Target, an RNase H type-1 domain-containing protein from unclassified Elusimicrobiota: MKKEKKLRIFIDGGSRGNPGHGACGAVFYGASGAVLSEEGKYLGRCTNNFAEYSGLRLALASAARIGAEELEIFSDSELLVKQYNGEYRVKDAALASMMEVIRTAAAGFKAVSLAHVPRAKNKEADRLVNRILDNARHAAPALDKTLAEENAPASKQAELF

Starting binder, a nanobody (VHH): EVQLVESGGGLVQPGGSLRLSCTTSTSLIFDLDIGWYRQAPGKQRELVASIFGDGSTEYADSMKGRFTISRDNARNTVFLEMNNLTTEDTAVYYCNAREYTADVRVDDYWGQGTQVTVSS

Residues are numbered sequentially along each chain, without an antibody numbering scheme. The site spans a strand segment of the target from Lys41 to Cys46, the following loop at Thr47, a helical surface bearing Phe50, Arg57, Ser97, Met98 and Val101, and a stretch toward the C-terminus from about Asn135 onward. In the starting design, CDR1 faces the helical surface, CDR2 lies near target Arg45 and Phe50, and CDR3 covers the strand around target Tyr42. All structures and binding effects described here come from computation rather than experiment.

## Round 1: E58L and V106I

For E58L in CDR2 with V106I in CDR3, the predicted effect on binding is neutral. Binder Glu58 forms a salt bridge with target Arg45, whereas the uncharged leucine rests against target Leu147 in a shifted pose. Binder Val106 contacts target Pro141, but isoleucine finds no lasting partner. The new hydrophobic contact may offset these losses. Neither change is kept.

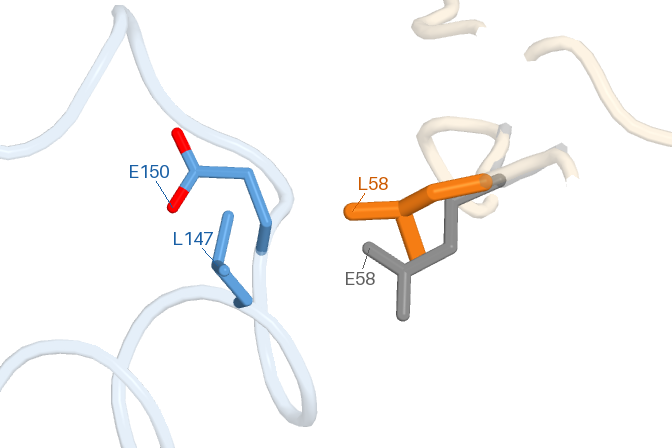
E58L near target Leu147 and Glu150, with the old binder laid onto the new pose, the old side chain in gray, the new one in orange and target residues in blue. Only one of the repeated predictions is pictured each time, with dashes for its possible hydrogen bonds; some don't hold up in repeat predictions, and the text doesn't count them.

## Round 2: S50T and Y100V

Making S50T in CDR2 and Y100V in CDR3 sends predicted binding sharply down, and the variant cannot be placed reliably on the target. Binder Ser50 has no stable contact to lose, but Tyr100 lies across target Tyr42, Leu43 and Gly44. A short, branched valine probably cannot cover this strand as a flat ring does, although the threonine may also contribute. The starting design stands.

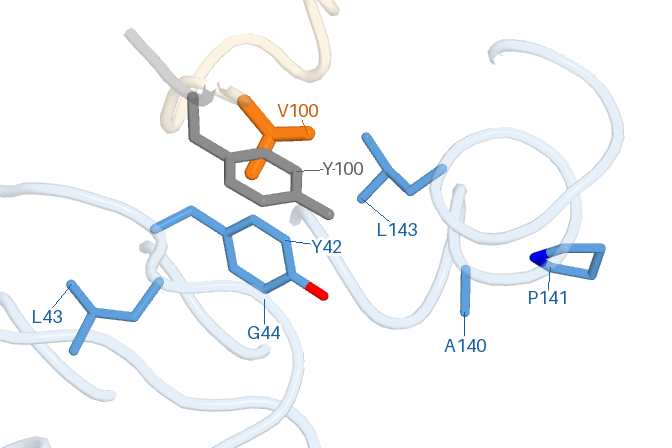
Y100V beside target Tyr42, Leu43, Gly44 and Leu143.

## Round 3: L28Y and E58S

With L28Y in CDR1 and E58S in CDR2, the modelled complex seems more tightly bound. Binder Leu28 only grazes target Arg57 and Val101, while tyrosine settles against both as the pose shifts. An aromatic ring suits this spot because it can lie along an arginine side chain and also cover a valine. Ser58 gives up the salt bridge to target Arg45, so the ring is the likelier source of the gain. Both changes carry forward.

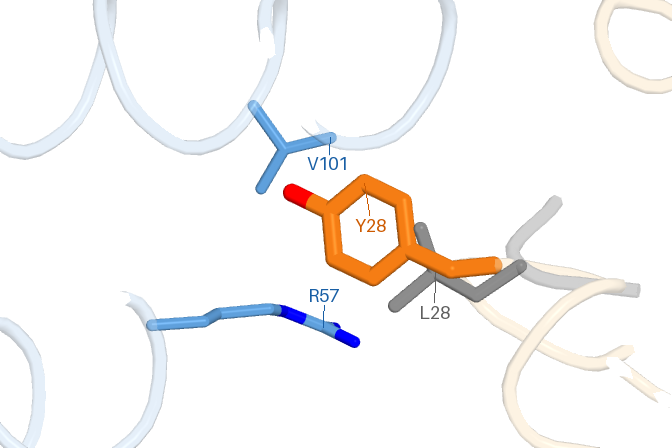
L28Y with target Arg57 and Val101.

## Round 4: Y100F and R105A

For Y100F and R105A, both in CDR3, the computed verdict is strongly unfavorable. The pose shifts, yet phenylalanine still covers target Tyr42, Leu43 and Gly44, as tyrosine does. Alanine at binder position 105 loses only a faint contact with target Phe161. These contacts do not explain so large a drop, which could reflect the missing hydroxyl, the missing arginine or both. The round 3 design remains the best so far.

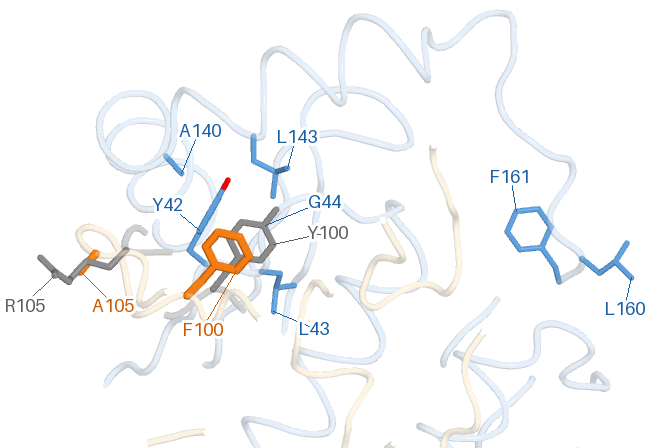
Y100F and R105A among target residues including Tyr42, Leu43, Gly44 and Phe161.

## Round 5: F30L and R98G

If F30L is made in CDR1 and R98G in CDR3, expected binding falls steeply and no dependable pose emerges. Binder Phe30 sits among target Phe50, Arg57, Ser97, Met98 and Val101, a largely hydrophobic patch that leucine may fill less well. Binder Arg98 only brushes target Leu143, but glycine could make the base of CDR3 too flexible. Either change could be responsible, and both are dropped.

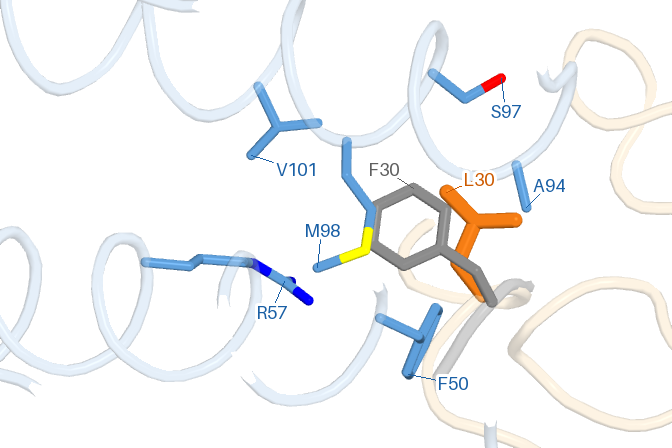
F30L, laid onto the earlier design's pose, with target Phe50, Arg57, Ser97, Met98 and Val101.

## Round 6: V104L and Y109S

With V104L and Y109S in CDR3, the complex is predicted to hold together more tightly. Binder Val104 contacts target Tyr42 and Ala136, and the longer leucine keeps these while reaching Asn135. Position 109 has no persistent target contact as either tyrosine or serine. The pose also shifts, so that binder Phe30 gains target Ala94 and leaves Arg57 and Val101. Fuller packing by leucine is a plausible cause, though it is not tested alone. This becomes the best design so far.

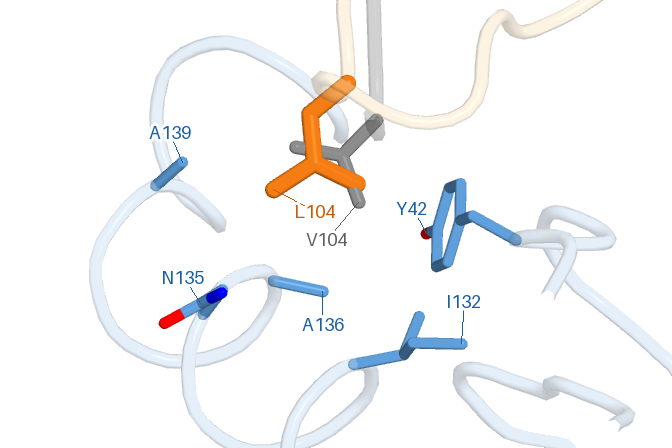
V104L near target Tyr42, Asn135 and Ala136.

## Round 7: F52D and D54Q

Looking at F52D and D54Q in CDR2, the prediction is strongly unfavorable, with no trustworthy placement of the binder. Binder Phe52 lies against target Arg45, while Asp54 contacts target Cys46 and Phe50 and hydrogen-bonds to the backbone of Thr47. Aspartate at 52 could in principle pair with the arginine, but it removes a broad packing surface, and glutamine may be too long for the backbone bond. Neither change is retained.

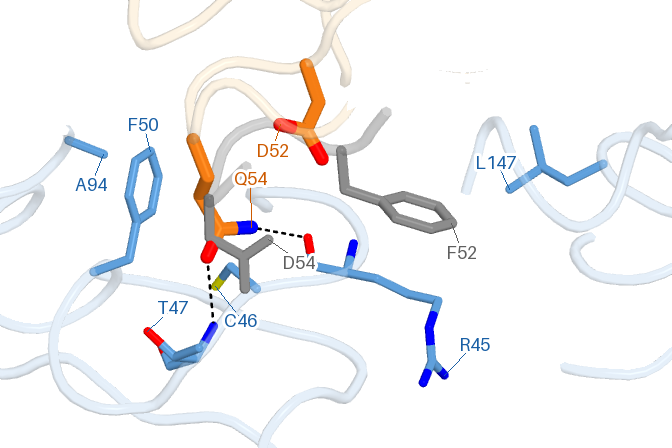
F52D and D54Q beside target Arg45, Cys46, Thr47 and Phe50.

## Round 8: S56R and R98G

Introducing S56R in CDR2 and R98G in CDR3 greatly lowers predicted binding and leaves the pose unresolved. Binder Ser56 is at the edge of target Arg45, so an arginine here would bring like charges together. In the best design so far, binder Arg98 rests on and hydrogen-bonds to target Thr146, which a glycine lacking any side chain cannot reproduce. Both effects may contribute, and the round 6 design stays.

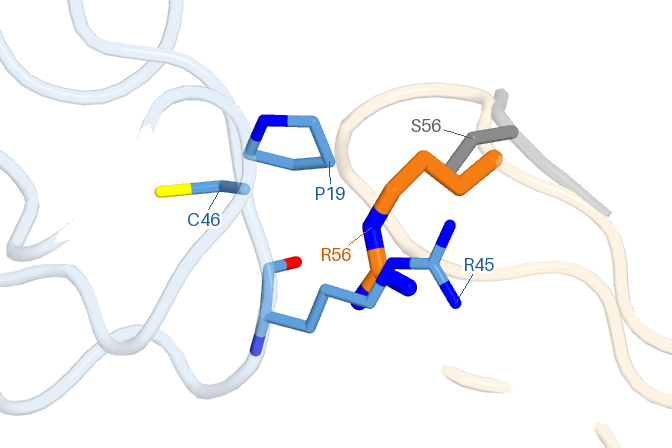
S56R, laid onto the earlier design's pose, near target Pro19, Arg45 and Cys46.

## Round 9: D54S and S56Y

With D54S and S56Y in CDR2, the modelled complex seems about as tightly bound as before. Binder Ser54 keeps the contacts with target Cys46 and Phe50 and hydrogen-bonds to the backbone of Arg45 instead of Thr47. Tyr56 spreads over target Pro19, Arg45, Cys46 and Thr47, well beyond the reach of serine.

In the shifted pose, binder Asp31 and Glu99 form polar links to target Lys41, and Ala102 meets target Gly40. However, binder Tyr100 slips off target Leu43 and Gly44, and Asn73 loses its hydrogen bond to target Ser97. Gains and losses apparently cancel, and the changes are not adopted.

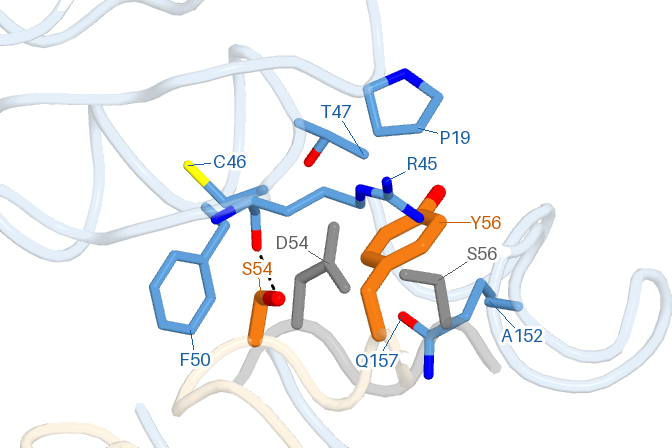
D54S and S56Y with target Pro19, Arg45, Cys46, Thr47 and Phe50.

## Round 10: S50V

For S50V alone, in CDR2, the computed verdict is favorable. Serine and valine both make only marginal contact with target Leu147, so the contacts do not account for the gain. Valine may be a better neighbor for that hydrophobic side chain, or it may steady the binder's own strand. The change is carried forward.

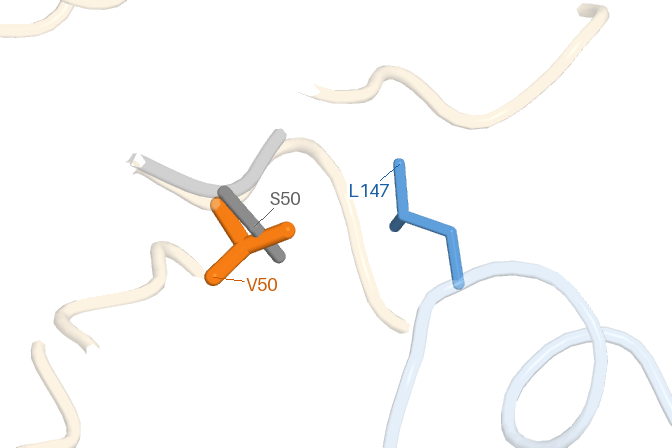
S50V next to target Leu147.

## Round 11: G53W and Y100I

Making G53W in CDR2 and Y100I in CDR3 causes a large fall in expected binding, and no credible pose is found. Binder Gly53 sits close to target Phe50, where tryptophan may have no room. Binder Tyr100 now covers target Leu143 as well as Tyr42, Leu43 and Gly44, and branched isoleucine, like valine earlier, is probably a poor substitute for its ring. Both changes are discarded.

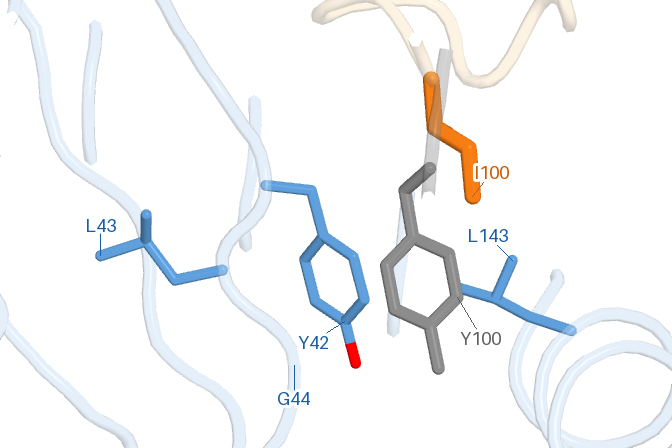
Y100I with target Tyr42, Leu43, Gly44 and Leu143.

## Round 12: Y28A and S58L

With Y28A in CDR1 and S58L in CDR2, the predicted complex seems far more loosely bound. Alanine loses the contacts that binder Tyr28 makes with target Arg57 and Val101, and the pose shifts. Position 58 has no consistent contact with either side chain. Loss of the ring is the more evident explanation, and the round 10 design is retained.

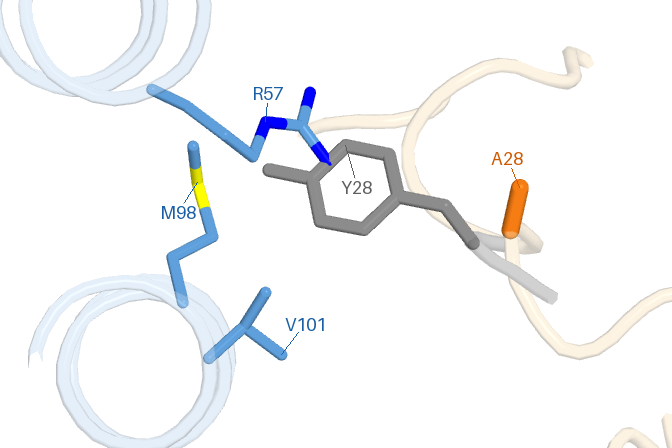
Y28A facing target Arg57, Met98 and Val101.

## Round 13: S58V and R98Y

For S58V in CDR2 and R98Y in CDR3, the computed effect is strongly unfavorable, and the binder's position becomes uncertain. Binder Ser58 has no regular partner, and Arg98 only skims target Leu143 and Lys145, so lost contacts explain little. Tyrosine preserves bulk at 98 but not the charge or flexibility of arginine. Neither change is kept.

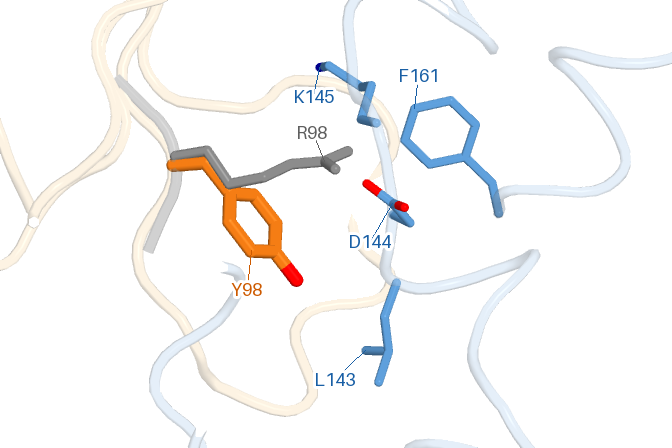
R98Y, laid onto the earlier design's pose, near target Leu143, Asp144, Lys145 and Phe161.

## Round 14: Y28L and V50S

If Y28L in CDR1 and V50S in CDR2 restore the starting residues, predicted binding drops sharply. Binder Leu28 again only grazes target Arg57 and Val101, and Ser50 loses the light contact with target Leu147. As the pose shifts, binder Phe30 moves from target Ala94 back toward Arg57 and Val101, and Asp31 loses a salt bridge to target Lys41. This suggests that Tyr28 helps position CDR1, although removing the beneficial Val50 probably contributes too. Both reversions are rejected.

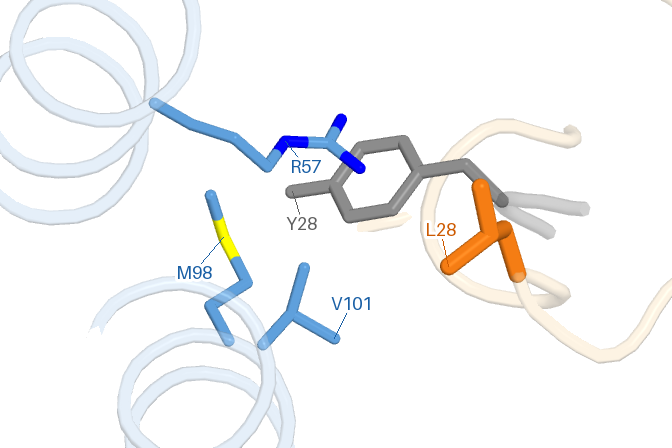
Y28L with target Arg57, Met98 and Val101.

## Round 15: R98Q

With R98Q alone, in CDR3, the modelled complex seems much more loosely bound and adopts a different pose. Glutamine loses only the slight contacts of binder Arg98 with target Leu143 and Lys145, too little to explain the result. Every variant replacing this arginine fares much worse, so its charge or length may help organize CDR3 or orient the binder. Arg98 is kept.

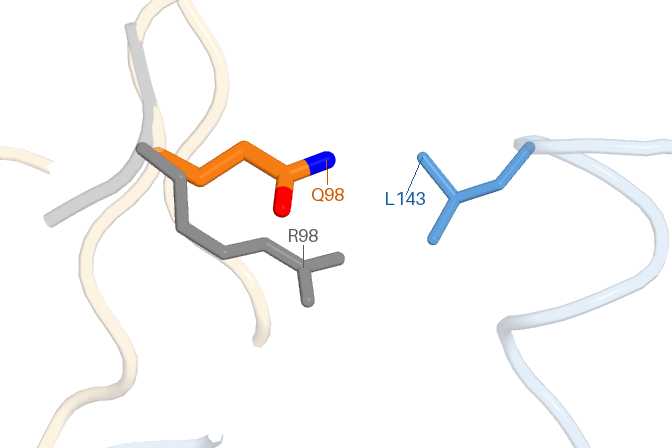
R98Q near target Leu143, with the old binder laid onto the new pose.

## The final design

The best design overall comes from round 10 and carries L28Y, S50V, E58S, V104L and Y109S. It is predicted to bind far better than the starting nanobody, and its interface is modelled with confidence.

Final sequence: EVQLVESGGGLVQPGGSLRLSCTTSTSYIFDLDIGWYRQAPGKQRELVAVIFGDGSTSYADSMKGRFTISRDNARNTVFLEMNNLTTEDTAVYYCNAREYTADLRVDDSWGQGTQVTVSS

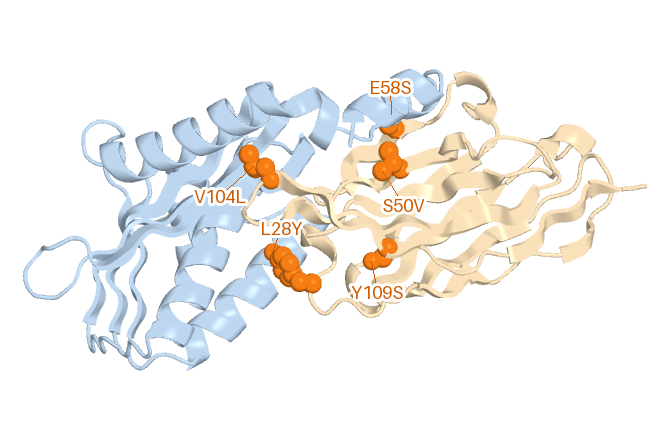
The whole final complex, with the target in pale blue, the binder in pale orange and side chains that differ from the start as orange spheres.

## What the target wants from a binder

On the target's helical surface, the predictions favor aromatic rings in CDR1: Tyr28 against target Arg57 and Val101, and Phe30 against target Phe50, Ala94, Ser97 and Met98. Beside them, acidic Asp31 pairs with target Lys41 and Arg57. In CDR2, they favor Phe52 on target Arg45 and a short polar residue at 54 that can bond to the target backbone. Valine is preferred to serine at binder position 50, while the salt bridge from position 58 appears dispensable.

In CDR3, the favored arrangement has Tyr100 across target Tyr42, Leu43 and Gly44, with hydrophobic Leu104 reaching Tyr42 and Asn135, and these binder residues joining Val106 around target Leu143. The framework adds Tyr37 and Leu47 against target Glu150, and Asn73 against target Ser97.

The clearest predicted penalty comes from replacing binder Arg98, despite its sparse contacts. Evidence from paired changes also argues against aliphatic replacements for the rings at binder positions 28, 30 and 100, and more tentatively against a bulky residue at 53 or a positive charge at 56.